User: The target is a bacterial cytokinin riboside 5'-monophosphate phosphoribohydrolase, and the binder is an 80-residue minibinder.

Target sequence: MNIAVYCGSNFGNNPAFAAAATELGTWMGQSGHNLVYGGSSVGLMGLVSRATLDAGAKAIGVEPAFFLEQGIPQHKDVELRVVETMSERKAMMIELADAFVALPGGVGTLEEIIEIMSRIHLELGQTDCYLLNVEGYWGDFKAMLQSMSAQGFVSAADLDHYHFPATVGELSELLG

Starting binder: MKELTYEEMLKMFKKILPEKSDEKAEKNVKGAYEIYKKLIKEKPDKEPKYSFALAGAYLFLQHPEALTEAEILKLLEAFA

What does the site look like?

Reply: The target offers a helical surface, including P15, A19, E23, T26, L47, R50 and D54, bordered by loops carrying F11, N13 and V42. The binder meets it mainly with helices 3 and 4. All structures and effects on binding here are a prediction model's estimates, presumably reasonable but not measured. Each round is compared with the reference, the best design so far.

User: What happens with F to Y at position 60 of the binder?

Reply: Predicted affinity falls, so the starting design remains the reference. F60, in helix 3, lies against the target's L47 and R50, and its backbone hydrogen-bonds to R50. Tyrosine adds only a hydroxyl, which may be awkward to accommodate there, but the variant has no reliable placement to confirm that.

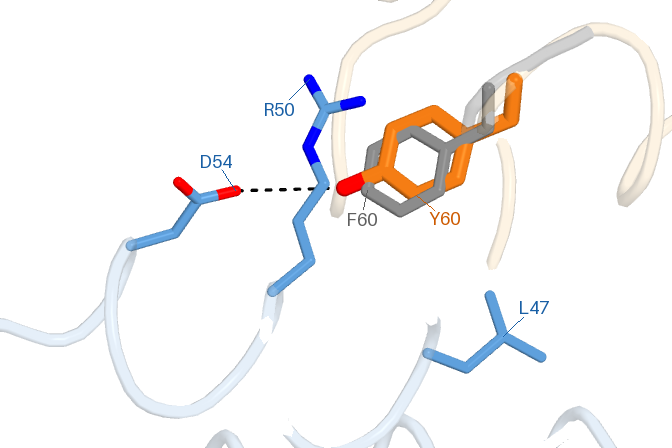
F to Y at position 60, with the old side chain gray, the new one orange and target L47, R50 and D54 blue. In every panel, a dashed line is a polar contact in that particular model; some don't hold up in repeat predictions, and the text doesn't count them.

User: And E to H at position 69?

Reply: This variant is predicted to bind more weakly and is dropped. E69, in helix 4, hydrogen-bonds to target T26 and touches A51, though it sits near the target's similarly charged D54. Histidine removes the negative charge, but its ring may fit poorly; its contacts are uncertain.

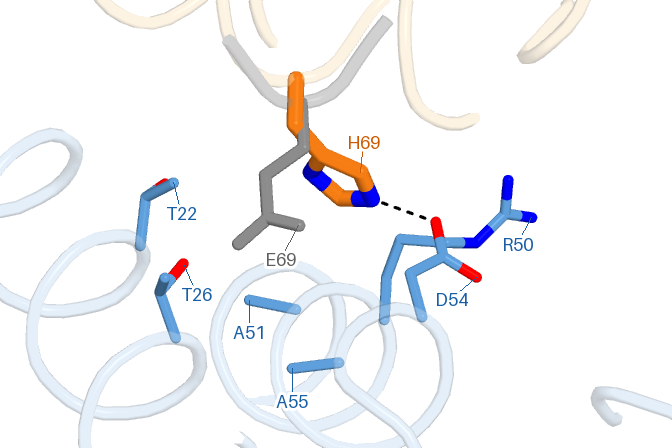
E to H at position 69, near target T26, A51 and D54.

User: What about Y to I at position 58, F to Q at 60, E to Y at 69 and E to M at 77 together?

Reply: Predicted affinity falls, and the reference stands. The binder gives up the rings that meet target F11 and L47 and gains a bulky one at 69. With no dependable model of the complex, no single replacement can be blamed.

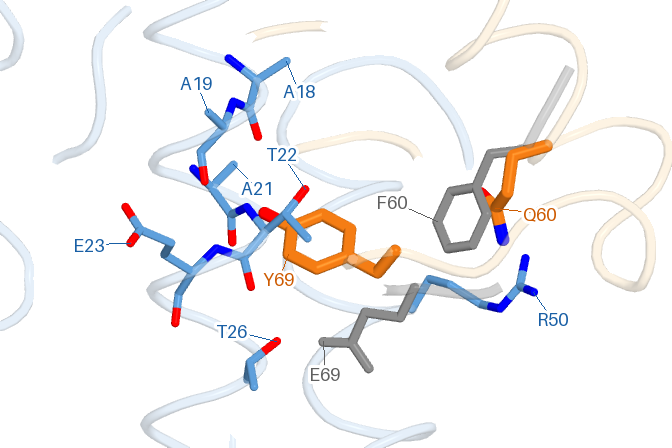
E to Y at position 69 and F to Q at 60, overlaid on the reference pose near target T22, T26 and R50.

User: How does E to T at position 69 fare?

Reply: Predicted affinity rises sharply, making this the new reference. T69 keeps the contact with target A51, loses those with T26, and hydrogen-bonds to target D54. A small, neutral hydroxyl side chain probably helps by turning a repulsion into a favorable interaction.

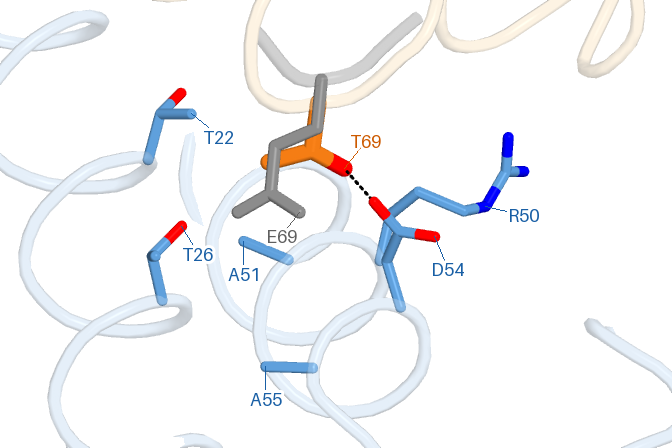
E to T at position 69, with target T26, A51 and D54.

User: Next is F to Y at position 60, L to E at 61, T to H at 69 and A to H at 80.

Reply: The combination is predicted to bind far more weakly and is discarded. Binder L61 normally nestles among target F11, V42, G46 and L47, a nonpolar patch where a charge should be costly. The T69 hydroxyl goes too, so several causes are possible, and the variant cannot be placed with confidence.

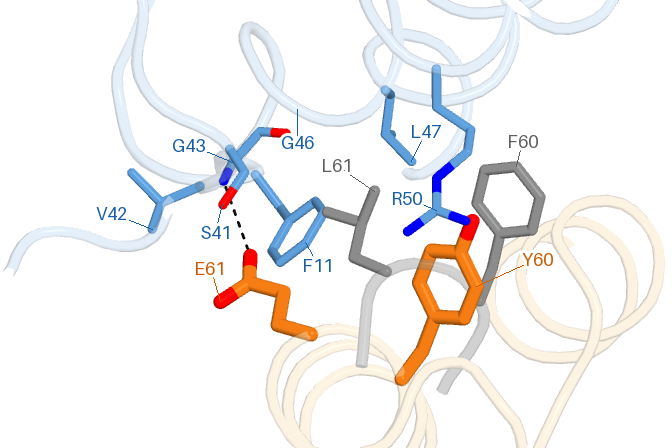
L to E at position 61 and F to Y at 60, beside target F11, V42, L47 and R50.

User: What about K to A at position 20, G to D at 31, F to S at 60 and A to V at 80?

Reply: Predicted affinity falls steeply, so none is kept. S60 retains the backbone hydrogen bond to target R50 but loses the ring's packing against L47 and R50. Binder V80 adds contact with target P15, and binder L67 gains a backbone bond to R50. Losing the ring is a plausible cause, although positions 20 and 31, which make no lasting target contact, could affect the fold.

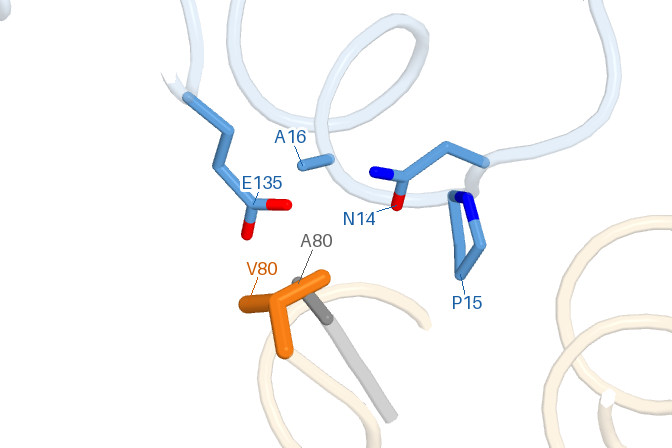
A to V at position 80, near target N14, P15 and A16.

User: And F to L at position 79?

Reply: It is predicted to bind more tightly and becomes the reference. F79, in helix 4, only grazes target P15, and leucine makes no persistent contact. The neighboring binder residue A80 now reaches P15, so the helix end may settle better, but the contacts explain little more.

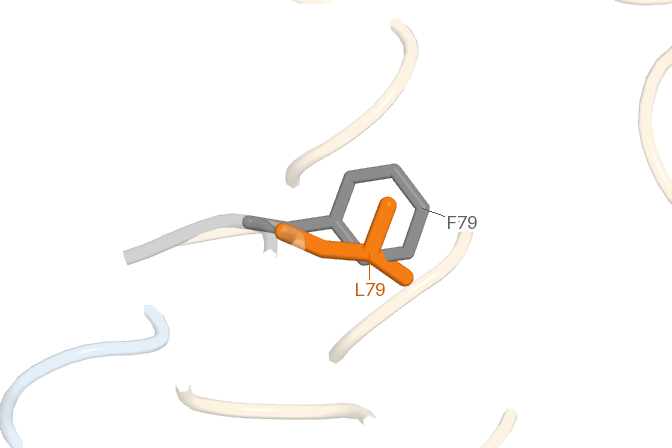
F to L at position 79, with no target residue close enough to draw.

User: What does K to V at position 46 do?

Reply: Predicted affinity rises, and V46 is carried forward. In the current reference, this loop lysine has no stable hold on the target. Valine rests against target N13, and binder K43 gains a hydrogen bond to the same residue. A short, branched side chain may help seat the loop.

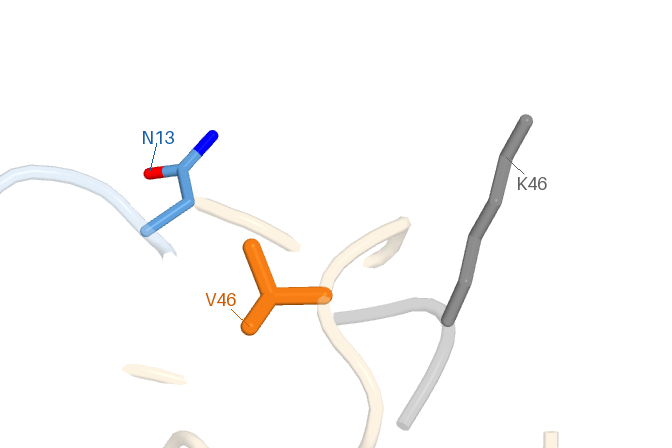
K to V at position 46 beside target N13, with the old binder laid onto the new pose.

User: How about L to A at position 67, L to G at 76, L to F at 79 and A to T at 80?

Reply: This round brings a large fall in predicted affinity, and the reference stays. Binder L76 covers target A18 and A19; glycine removes that side chain and may loosen helix 4. The favorable replacement at 79 is also undone. The binding geometry is uncertain, and the effects cannot be separated.

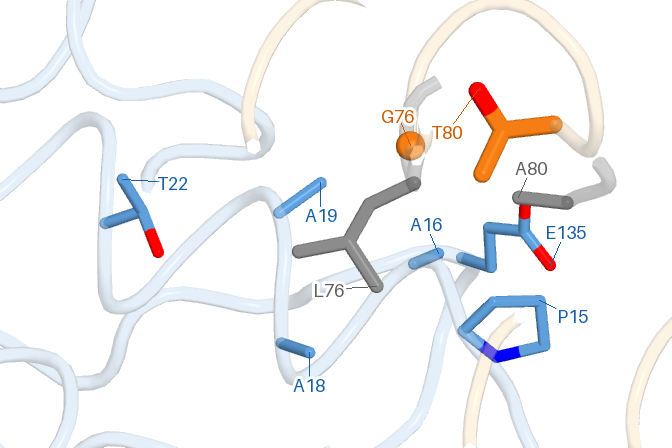
A to T at position 80 and L to G at 76, near target P15, A16, A18 and A19.

User: What about F to D at position 60?

Reply: The variant is predicted to bind much more weakly and is set aside. Aspartate might seem a partner for target R50, but no convincing arrangement emerges. It probably cannot replace the ring's broad contact with L47 and R50, and the target's nearby D54 may repel it.

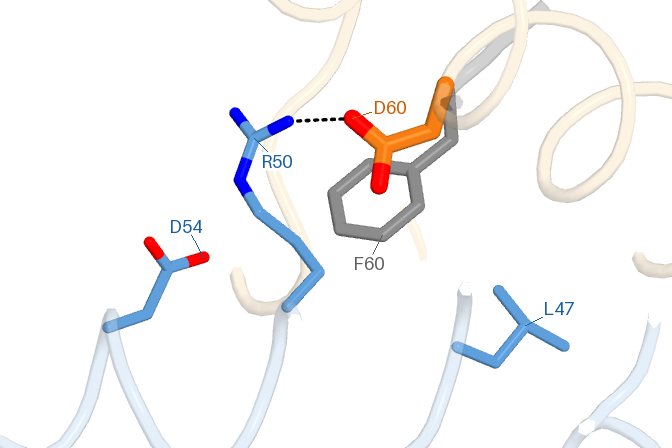
F to D at position 60, with target L47, R50 and D54.

User: And F to P at position 60?

Reply: Predicted affinity again falls a long way, so F60 stays. Proline lacks the ring surface that covers target L47 and R50, and may distort the helical backbone that bonds to R50. That is inference, since the variant has no trustworthy pose.

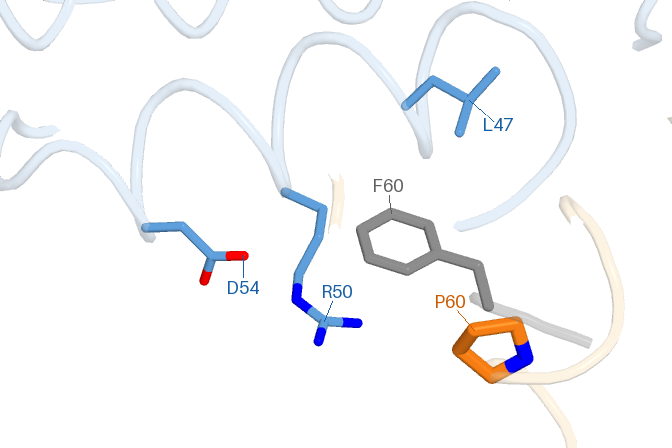
F to P at position 60, overlaid on the reference pose near target L47, R50 and D54.

User: What follows from V to N at position 46, A to S at 53, L to W at 61 and A to N at 80?

Reply: The binder is predicted to bind far more weakly, and the set is rejected. Nonpolar side chains facing target N13, P15 and A16 become polar, while tryptophan may be too large for the patch around target V42 and L47. Where this variant sits is unclear, as is which replacement matters most.

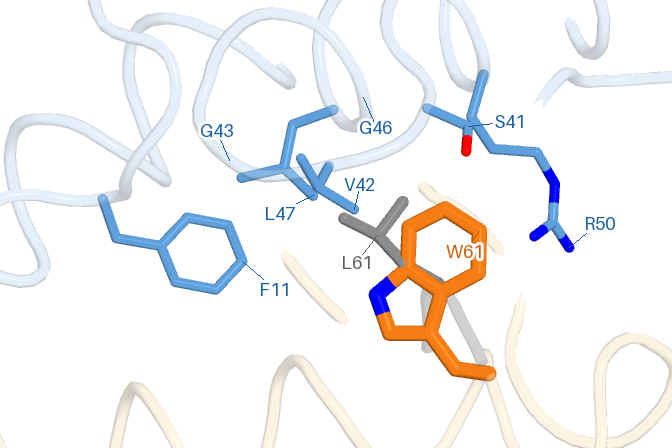
L to W at position 61, overlaid on the reference pose among target F11, V42, G46 and L47.

User: What about E to K at position 77?

Reply: Predicted affinity is essentially unchanged, so the reference keeps E77. That helix 4 glutamate lies near the target's negative E23, whereas lysine touches E23 and forms a salt bridge. Surface salt bridges often gain little because water competes for both charges, which may apply here.

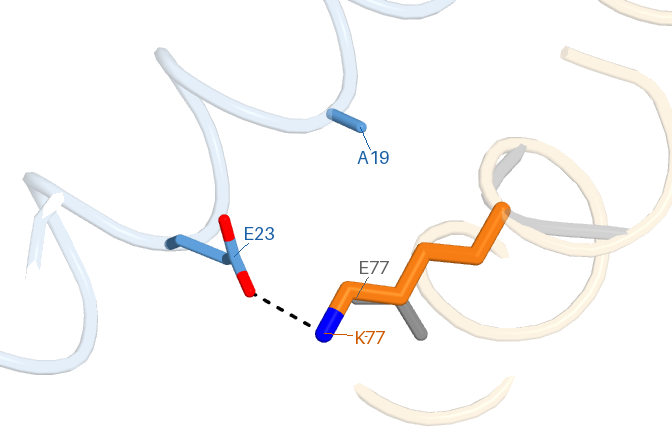
E to K at position 77, with target A19 and E23.

User: And Y to E at position 58?

Reply: It is predicted to bind about as tightly, and the reference stands. Y58, in helix 3, leans on target F11, while glutamate only brushes it. This ring contact seems dispensable, perhaps because binder A57 and L61 also cover F11.

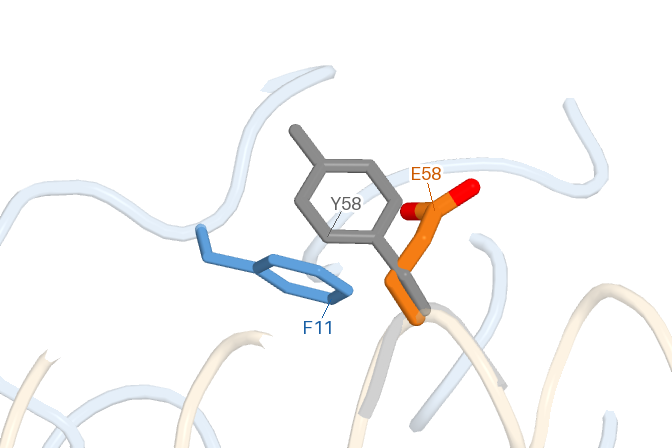
Y to E at position 58, beside target F11.

User: What happens with S to V at position 51, A to G at 53, Y to E at 58 and E to K at 77?

Reply: Predicted affinity rises, and all four enter the reference. K77 forms its salt bridge with target E23, G53 and E58 have only faint contact with target P15 and F11, and position 51 still has no regular target partner. The replacements at 58 and 77 are each neutral alone, so the gain may come from the other two or from the combination. The contacts do not settle it.

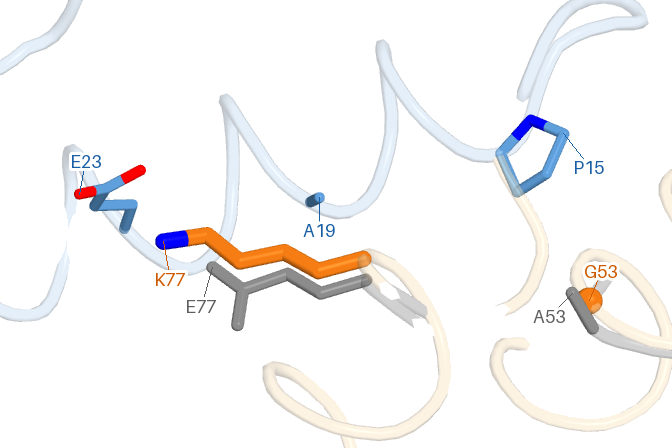
E to K at position 77 and A to G at 53, with target P15, A19 and E23.

User: How does L to N at position 54 do?

Reply: Predicted affinity holds level, and L54 stays. In this reference, the helix 3 leucine touches target N13. Asparagine meets target F11 and P15 and hydrogen-bonds to the backbone of G12 and N13. Those bonds may only repay the cost of taking its amide out of water.

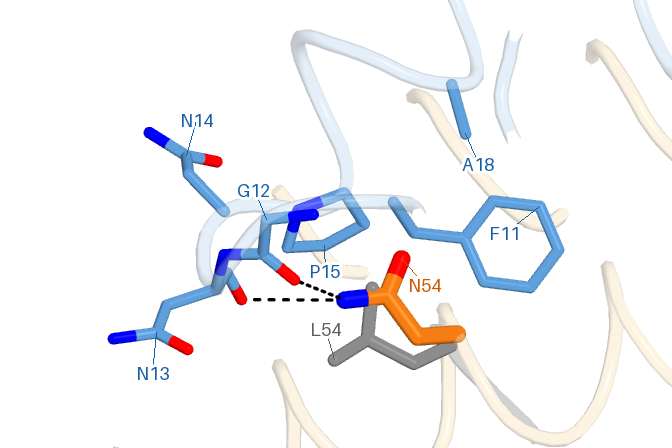
L to N at position 54, near target F11, G12, N13 and P15.

User: And P to E at position 64?

Reply: There is no clear shift in predicted affinity, so P64 remains. Both loop residues hydrogen-bond to target R50 through their backbone, and glutamate also lies against it. The backbone bond appears indifferent to this change of side chain.

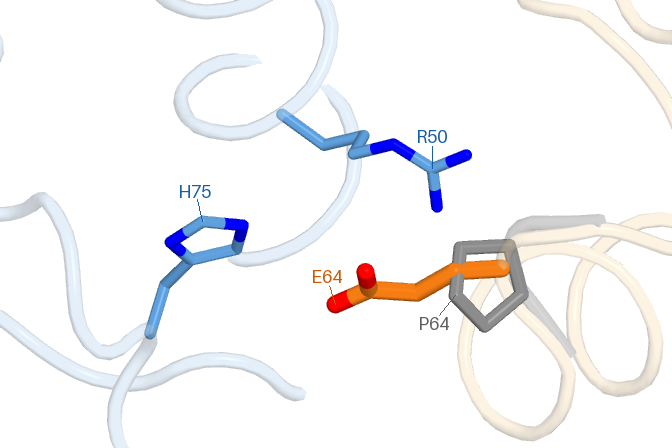
P to E at position 64, with target R50 and H75.

User: What about E to D at position 58?

Reply: Predicted affinity stays about the same, and the reference keeps E58. Aspartate sits against target F11, which glutamate only skims, again suggesting that this contact contributes little.

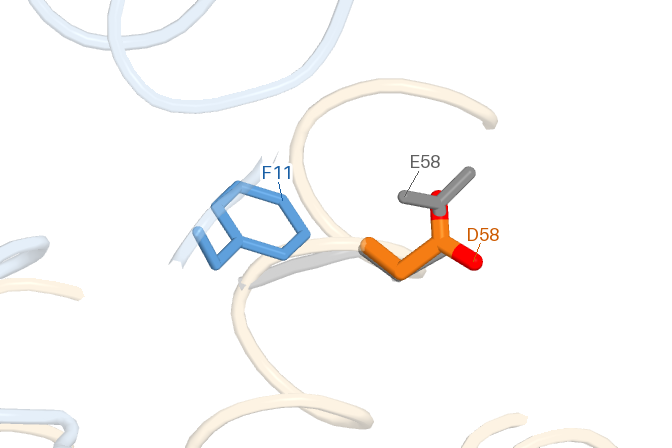
E to D at position 58, beside target F11.

User: Which design is best overall?

Reply: The current reference, which is predicted to bind far more tightly than the start. It carries V46, V51, G53, E58, T69, K77 and L79.

Its sequence: MKELTYEEMLKMFKKILPEKSDEKAEKNVKGAYEIYKKLIKEKPDVEPKYVFGLAGAELFLQHPEALTTAEILKLLKALA

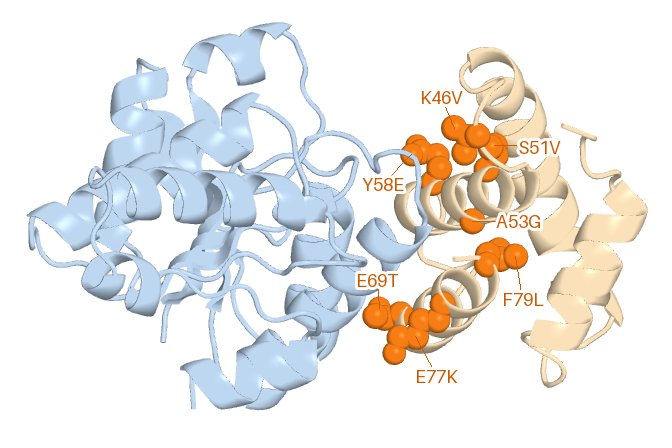
The whole final complex, with the target pale blue, the binder pale orange and side chains that differ from the start as orange spheres.

User: So what does this target want from a binder?

Reply: The predictions favor a nonpolar core: binder F60 against target L47 and R50, L61 in the target's F11, V42, G46 and L47 patch, and L73 and L76 over the target helix around A19. Binder Y50 and A80 cover target P15. Position 60 has the clearest support, since every alternative tried lowers predicted affinity; 61 and 76 change only alongside other replacements.

At the edges, they favor a small, neutral hydrogen-bond donor at 69 facing target D54, valine at 46 by target N13, and leucine over phenylalanine at 79. Binder positions 54, 58, 64 and 77 tolerate the single replacements tried, but extra polar contacts there bring no clear gain alone. The predictions argue against replacing F60 or placing an acid or a ring at 69 and, less certainly, against charge or great bulk at 61 and glycine at 76.